# A nanobody against the bacterial co-chaperonin GroES

Target sequence: MHVKPLNDRVVVKPKPREEKTKGGIFLPDTASKERPMEGEVIAVGPGRRADDGKLIPMSVKVGQHVLYAKYAGTEFKIDDEEYLILQEKDILGIIEGE

Starting nanobody, numbered sequentially along the chain: EVQLVESGGGLVQTGDSLRLSCAASGSSDTPTAMAWFRQAPGKQRELVARVNVLKRTTYADFAKVRFTISRDTAKQTVYLQMSSLRPEDTAVYYCAVWIGIKRYWGQGTQVTVSS

Predicted starting complex, target first:
């Protein structure tokens, strides 16, 4: 099954939640609630149509890592892998470098 | 039909290096990601490393220091350079590629590390 996002939607693969730091310390639940989520852009829609009919191009592309709003989007699974489909407005930023 | 051809496995000694290769063919679409997994006898298949279309990488903790993943987009080929091999690295190594969201597996190549 292959999902192609419509409009300004983006398919993101969420970064797995780390339970431990490098020193073996568990990350607390309250820290995860205060942090935006991280994920990899897997698929990108063609963009949103403005009221005047102009195509508003997407600001993200496949392969980028992004920060996105917690609780945003709709989860789904393909091949036992979890994905999330979001609107572009729920993407807070692009993670550059590492 | 997507086809994956793995190579580079074999029998080596502790401390040796080995380079695995996997070439993808049969699709005009560039893979969104390519990866290596491994499965030792009696264990679940586990990720070793993954590289995406922008060459961003993810490594399992055991691989971060000793293994390097890379890809050649022109050849649609992914490599795994394995250094300082240990007996616990003994496993069948599987190539995986994603075209869009769909994942494809290779048949695997055996890596055996003797004492």
């Amino acid at each position: 099954m292959h999902v192609k996002p419509l409009n300004d939607r983006v398919v993101v693969k969420p970064k797995p939640r780390e339970e431990k730091t490098k020193g073996g310390i568990f990350l607390p639940d309250t820290a995860s609630k205060e942090r935006p989520m991280e994920g990899e852009v897997i698929a990108v829609g063609p963009g949103r149509r403005a009221d005047d009919g102009k195509l508003i191009p997407m600001s993200v592309k496949v392969g980028q890592h992004v920060l996105y709003a917690k609780y945003a989007g709709t989860e789904f699974k393909i091949d036992d892998e979890e994905y999330l489909i979001l609107q572009e407005k729920d993407i807070l930023g692009i993670i550059e470098g590492e | 039909e997507v086809q994956l051809v793995e190579s580079g496995g074999g029998l080596v000694q502790t401390g040796d290096s080995l380079r695995l290769s996997c070439a993808a063919s049969g699709s005009s679409d560039t893979p969104t990601a390519m990866a290596w997994f491994r499965q030792a006898p009696g264990k679940q298949r586990e990720l070793v490393a993954r590289v995406n279309v922008l060459k961003r990488t993810t490594y399992a903790d055991f691989a971060k220091v000793r293994f390097t993943i890379s890809r050649d987009t022109a050849k649609q080929t992914v490599y795994l350079q394995m250094s300082s091999l240990r007996p616990e690295d003994t496993a069948v190594y599987y190539c995986a590629v994603w075209i869009g969201i769909k994942r494809y597996w290779g048949q695997g190549t055996q890596v055996t590390v003797s004492s």

All structures and binding outcomes described here were computed, not measured.

## CDR2 position 54

With leucine 54 mutated to proline, the binder was predicted to form its complex far less readily than the starting design, which served as the first template. Leu54 had rested against target Lys61, Gly63 and Gln64, whereas the variant could not be placed reliably. Proline restricts the backbone and removes an amide hydrogen, so it may have distorted the loop.

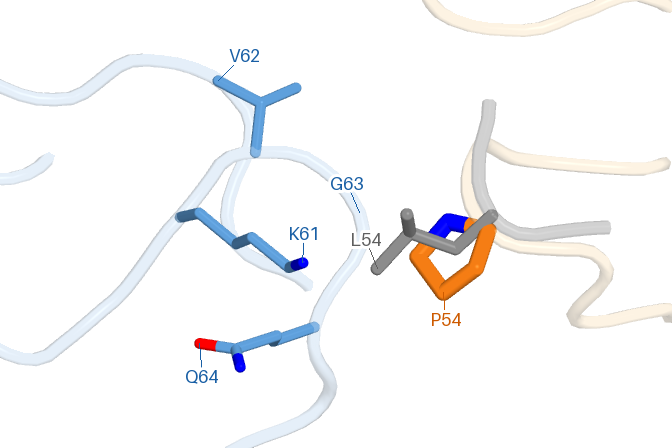
Leucine 54 to proline, overlaid on the template pose near target Lys61 to Gln64, with the old side chain gray, the new one orange and target residues blue. Dashes in these pictures mark polar contacts in a single prediction; a bond that most other predictions lack is treated as absent in the text.

Leucine 54 to valine was predicted to be unfavorable for binding. Val54 still met target Gly63 but lost Lys61 and Gln64, suggesting that the shorter side chain could not span this patch.

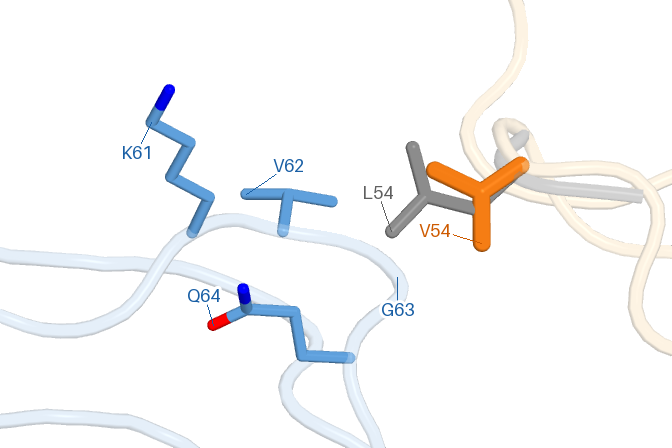
Leucine 54 to valine beside target Lys61, Val62, Gly63 and Gln64.

## CDR3 and the neighboring loops

With isoleucine 99 mutated to leucine, the modelled binder held the target about as firmly as the template. Ile99 had no consistent contact and Leu99 only grazed target His2, so the swap offered little new surface. The template kept isoleucine.

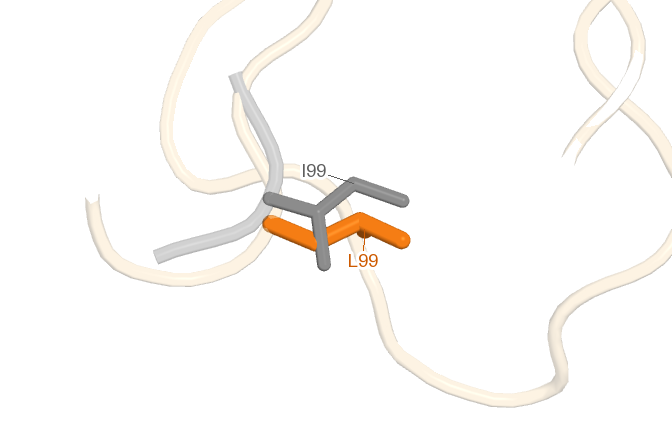
Isoleucine 99 to leucine, with no target residue near enough to draw.

Threonine 32 to isoleucine, arginine 50 to leucine and isoleucine 101 to valine together gave a far looser predicted binder, with no dependable pose. In the template, Thr32 touched target Val62, Arg50 formed a salt bridge with Glu40, and Ile101 sat among Val3, Val11, Ile78 and Tyr83. Losing the charge pair was a plausible cause, though this variant could not separate the mutations.

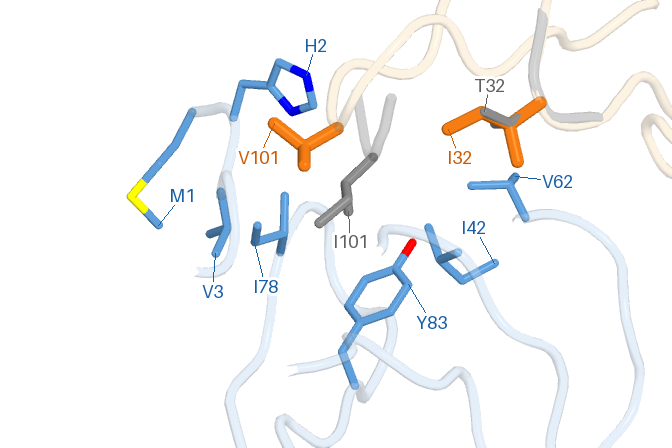
Isoleucine 101 to valine and threonine 32 to isoleucine, overlaid on the template pose near target Val3, Ile42, Val62, Ile78 and Tyr83.

The binder carrying threonine 32 to proline, asparagine 52 to threonine and isoleucine 101 to methionine fell far short of the template in predicted binding. No convincing pose emerged. Asn52 had hydrogen bonded to target Glu40 and the Gly63 backbone, which the shorter threonine might not manage, but either accompanying mutation could also have contributed.

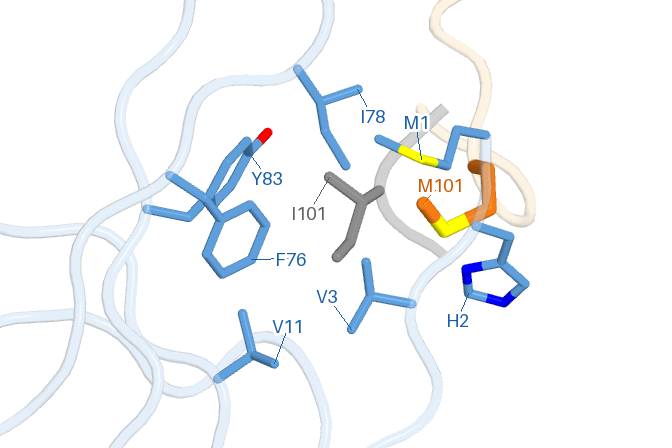
Isoleucine 101 to methionine, overlaid on the template pose near target Val3, Val11, Phe76, Ile78 and Tyr83.

Isoleucine 101 to valine, on its own, gave a stronger predicted hit and became the template. Val101 gave up target Val11 but kept Val3, Ile78 and Tyr83, while binder Thr32 gained contact with Ile42. The smaller side chain may have let the loops settle better around this hydrophobic patch. The earlier triple mutant containing Val101 had therefore probably suffered from its other mutations.

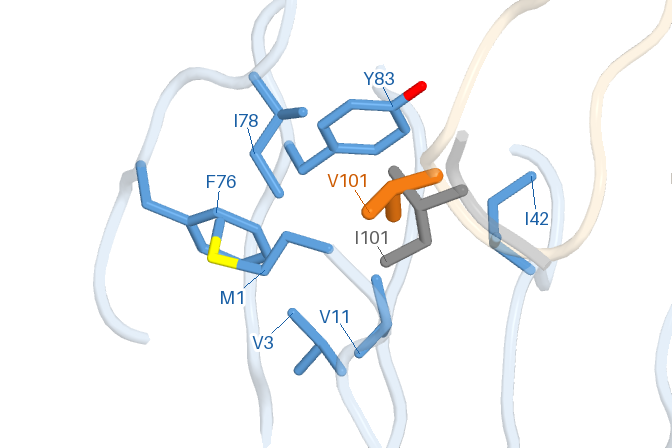
Isoleucine 101 to valine among target Val3, Val11, Ile42, Ile78 and Tyr83.

## CDR1 and CDR2 along the target's strands

When the binder took on serine 28 to aspartate, threonine 32 to valine and arginine 56 to tyrosine, its complex was predicted to form more readily. All three were carried forward. Position 28 made no lasting contact before or after. Val32 touched both target Ile42 and Val62, nonpolar partners suited to a residue without threonine's hydroxyl. Tyr56 retained the contact with His65 but lost arginine's hydrogen bonds to the backbone of Ile95 and Gly97. No single mutation could be credited.

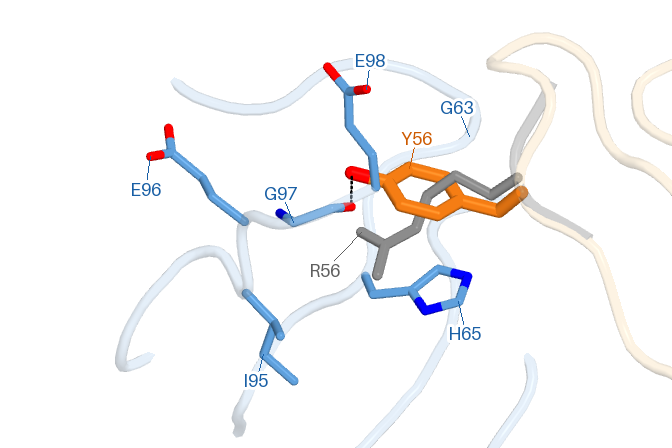
Arginine 56 to tyrosine near target His65, Ile95, Gly97 and Glu98.

Asparagine 52 to glycine was strongly unfavorable in the prediction and left the pose uncertain. Glycine removed the amide that had linked target Glu40 and the Gly63 backbone, and it may also have loosened CDR2. This pointed to Asn52 as an anchor.

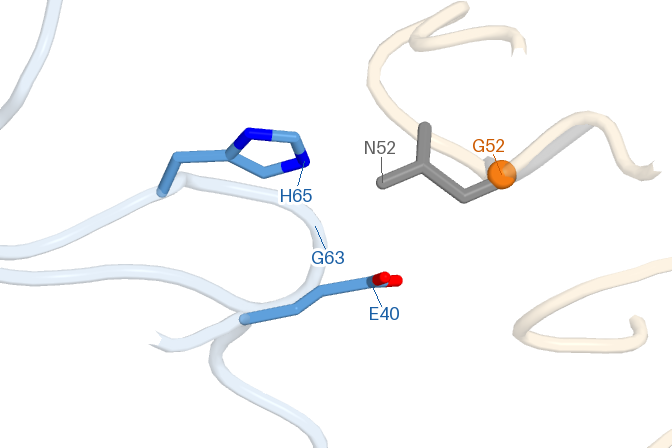
Asparagine 52 to glycine, overlaid on the template pose near target Glu40, Gly63 and His65.

## The target's N-terminus and the His65 region

With glycine 100 mutated to asparagine, the binder was predicted to hold the target more firmly, and this variant became the template. Gly100 had only brushed target Ile42. Asn100 lay against His2 and Val3 and hydrogen bonded to the Val3 backbone, while binder Asp29 gained a hydrogen bond to His2. A small amide seemed well suited to the exposed backbone here.

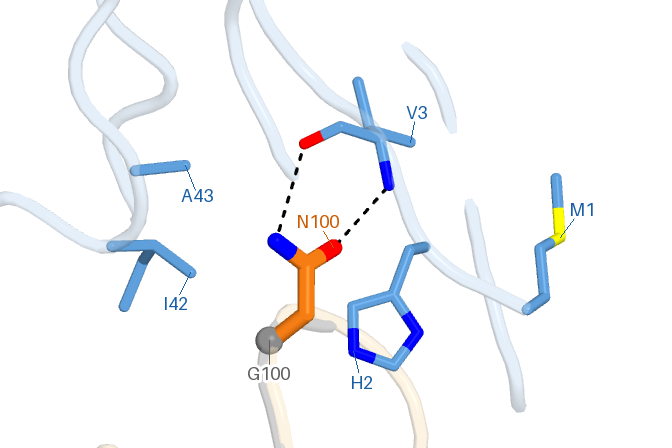
Glycine 100 to asparagine near target His2, Val3 and Ile42.

Tyrosine 56 to histidine made a far looser binder in the model. Tyr56 had lain against target His65 and Glu98 in the current template, whereas His56 hydrogen bonded to the Gly63 backbone instead. Binder Val101 gained Ile42, but Asn100 lost Val3 and Asp29 lost its bond to His2. Such distant changes suggested that the smaller ring had shifted the whole binder.

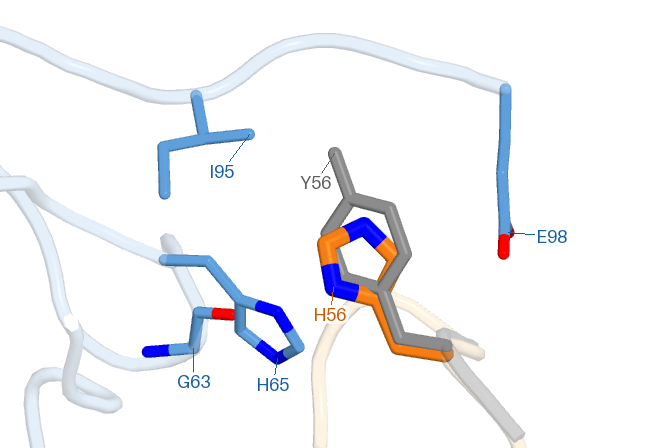
Tyrosine 56 to histidine near target Gly63, His65, Ile95 and Glu98.

A variant carrying tyrosine 56 to arginine, threonine 57 to lysine and asparagine 100 to glycine underperformed the template in predicted binding. Arg56 met target His65 and the Ile95 backbone but not Glu98, and position 57 stayed clear of the target. Gly100 lost His2 and Val3, and the bond from binder Asp29 to His2 disappeared. Undoing the Asn100 gain probably explained at least part of the decline.

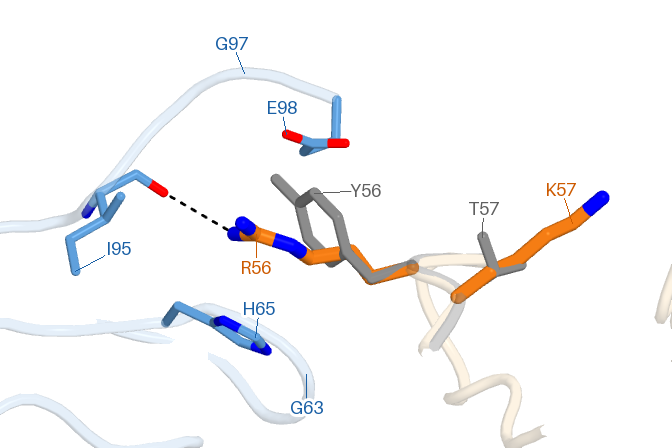
Tyrosine 56 to arginine and threonine 57 to lysine near target His65, Ile95 and Glu98.

Aspartate 29 to arginine produced a far weaker predicted hit, without a reliable pose. Asp29 had hydrogen bonded to target His2. A long, positive side chain may have been crowded there or repelled by nearby target Lys4.

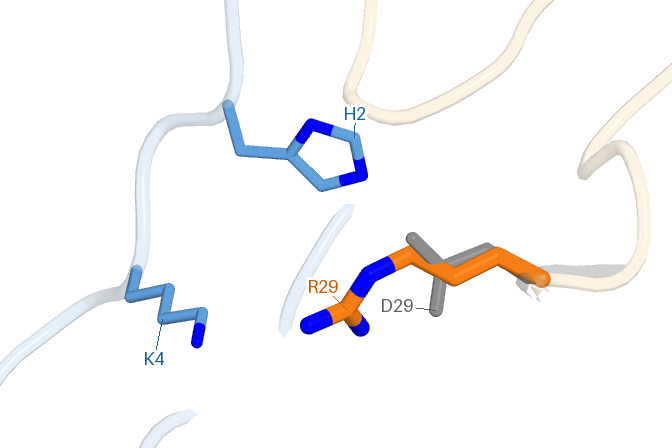
Aspartate 29 to arginine, overlaid on the template pose near target His2 and Lys4.

## CDR2 around target Glu40 and Gly63

Once arginine 50 was mutated to histidine, the complex was predicted to form far less readily, and its arrangement was uncertain. Histidine is shorter and mostly uncharged at neutral pH, so it probably could not replace the salt bridge to target Glu40. This agreed with the earlier variant containing Leu50.

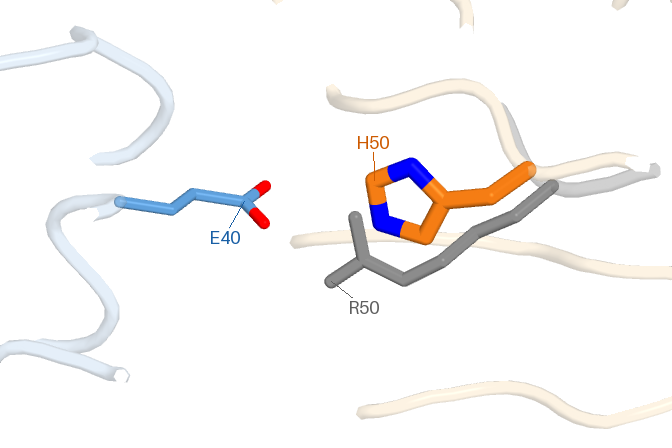
Arginine 50 to histidine beside target Glu40.

Leucine 54 to phenylalanine was computed to be highly unfavorable and yielded no trustworthy pose. The rigid ring may not have fitted where leucine met target Lys61, Gly63 and Gln64. Together with proline and valine, it suggested that this site required leucine's shape as well as its hydrophobicity.

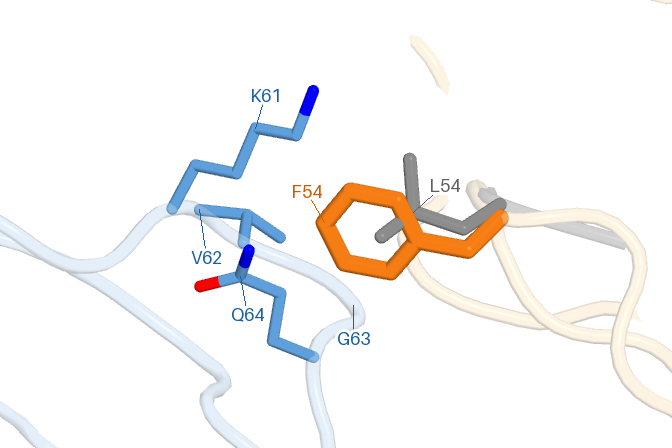
Leucine 54 to phenylalanine, overlaid on the template pose near target Lys61 to Gln64.

## Polar contacts across the loops

With tyrosine 56 to alanine, asparagine 100 to phenylalanine and lysine 102 to asparagine, the modelled binder held the target far less firmly. Ala56 scarcely reached target His65. Phe100 only skimmed His2, Val3 and Ile42, without the backbone hydrogen bond. Asn102 traded lysine's salt bridge with Asp79 for packing and a hydrogen bond at Met1. Hydrogen bonds from binder Asp29 to His2 and from the Arg103 backbone to Asp79 also vanished. With so many losses, no one mutation could be blamed.

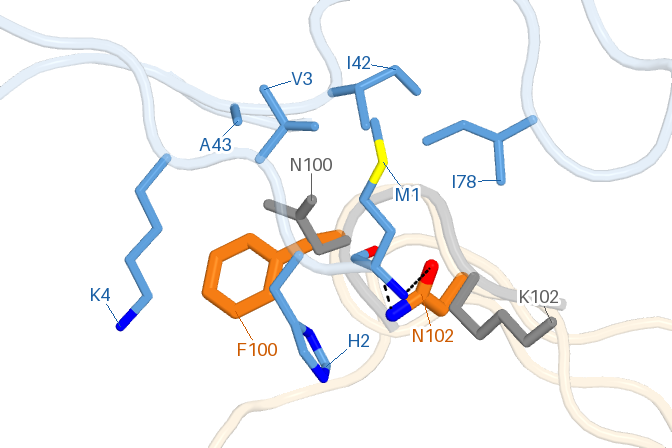
Asparagine 100 to phenylalanine and lysine 102 to asparagine near target Met1, His2, Val3 and Ile42.

Aspartate 29 to leucine likely left the binder neither tighter nor looser, by prediction, and was not carried forward. Leu29 made only glancing contact with target His2, so the hydrogen bond appeared dispensable. Arginine's poor showing here therefore more plausibly reflected its charge or length than the loss of that bond.

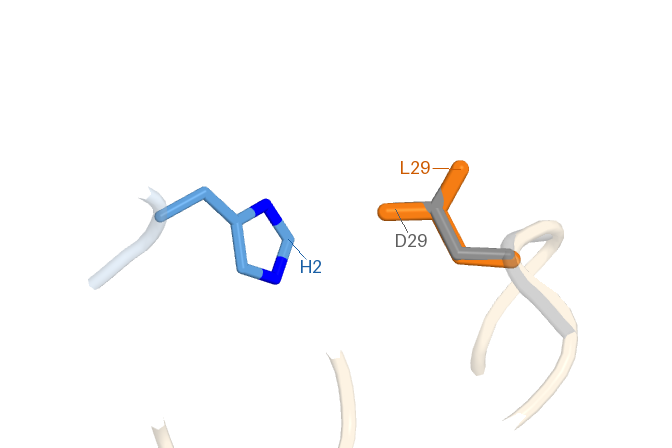
Aspartate 29 to leucine beside target His2.

The variant carrying arginine 50 to histidine, asparagine 52 to leucine and lysine 102 to tryptophan fell far below the template in predicted binding and had no credible pose. It removed the side chains that formed salt bridges with target Glu40 and Asp79, along with the amide that bonded to Glu40 and Gly63. His50 alone had already been very damaging, so the effects of the other two remained unresolved.

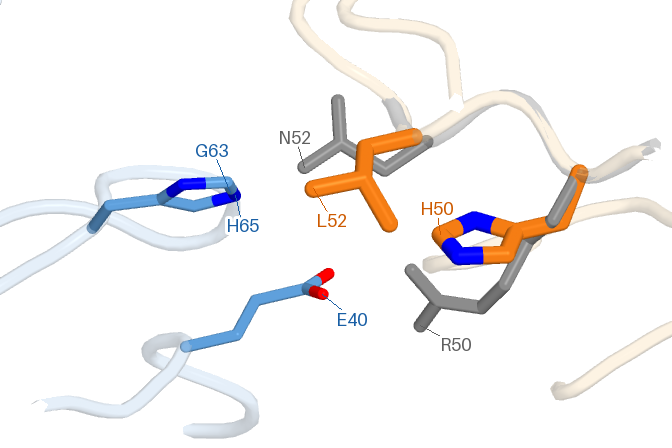
Asparagine 52 to leucine and arginine 50 to histidine, overlaid on the template pose near target Glu40, Gly63 and His65.

## What GroES wanted from a binder

The best design carried serine 28 to aspartate, threonine 32 to valine, arginine 56 to tyrosine, glycine 100 to asparagine and isoleucine 101 to valine. It was predicted to bind far better than the starting nanobody, with a confidently modelled interface.

Final sequence: EVQLVESGGGLVQTGDSLRLSCAASGSDDTPVAMAWFRQAPGKQRELVARVNVLKYTTYADFAKVRFTISRDTAKQTVYLQMSSLRPEDTAVYYCAVWINVKRYWGQGTQVTVSS

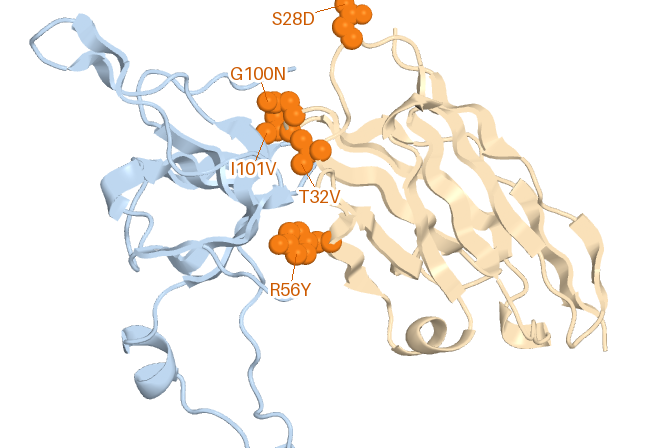
The final complex, with the target pale blue, the binder pale orange and side chains that differ from the start as orange spheres.

In CDR2, the predictions favored a long positive side chain, Arg50, and a hydrogen-bonding amide, Asn52, at target Glu40. They also favored Leu54 across target Lys61, Gly63 and Gln64, and Tyr56 against His65 and Glu98. Nearby, binder Val32 and Val53 supplied small nonpolar contacts to target Val62, though neither was tested alone.

In CDR3, they favored Asn100 at the target's Val3 backbone and a compact Val101 against Val3, Ile78 and Tyr83. Binder Lys102 and Arg103 paired with target Asp79 and Glu81, and Trp98 also met Glu81, but their individual contributions were not established.

Binder positions 29 and 99 tolerated leucine without gain. The predictions argued against arginine at 29, histidine at 56, proline, valine or phenylalanine at 54, and giving up the polar side chains at 50 and 52.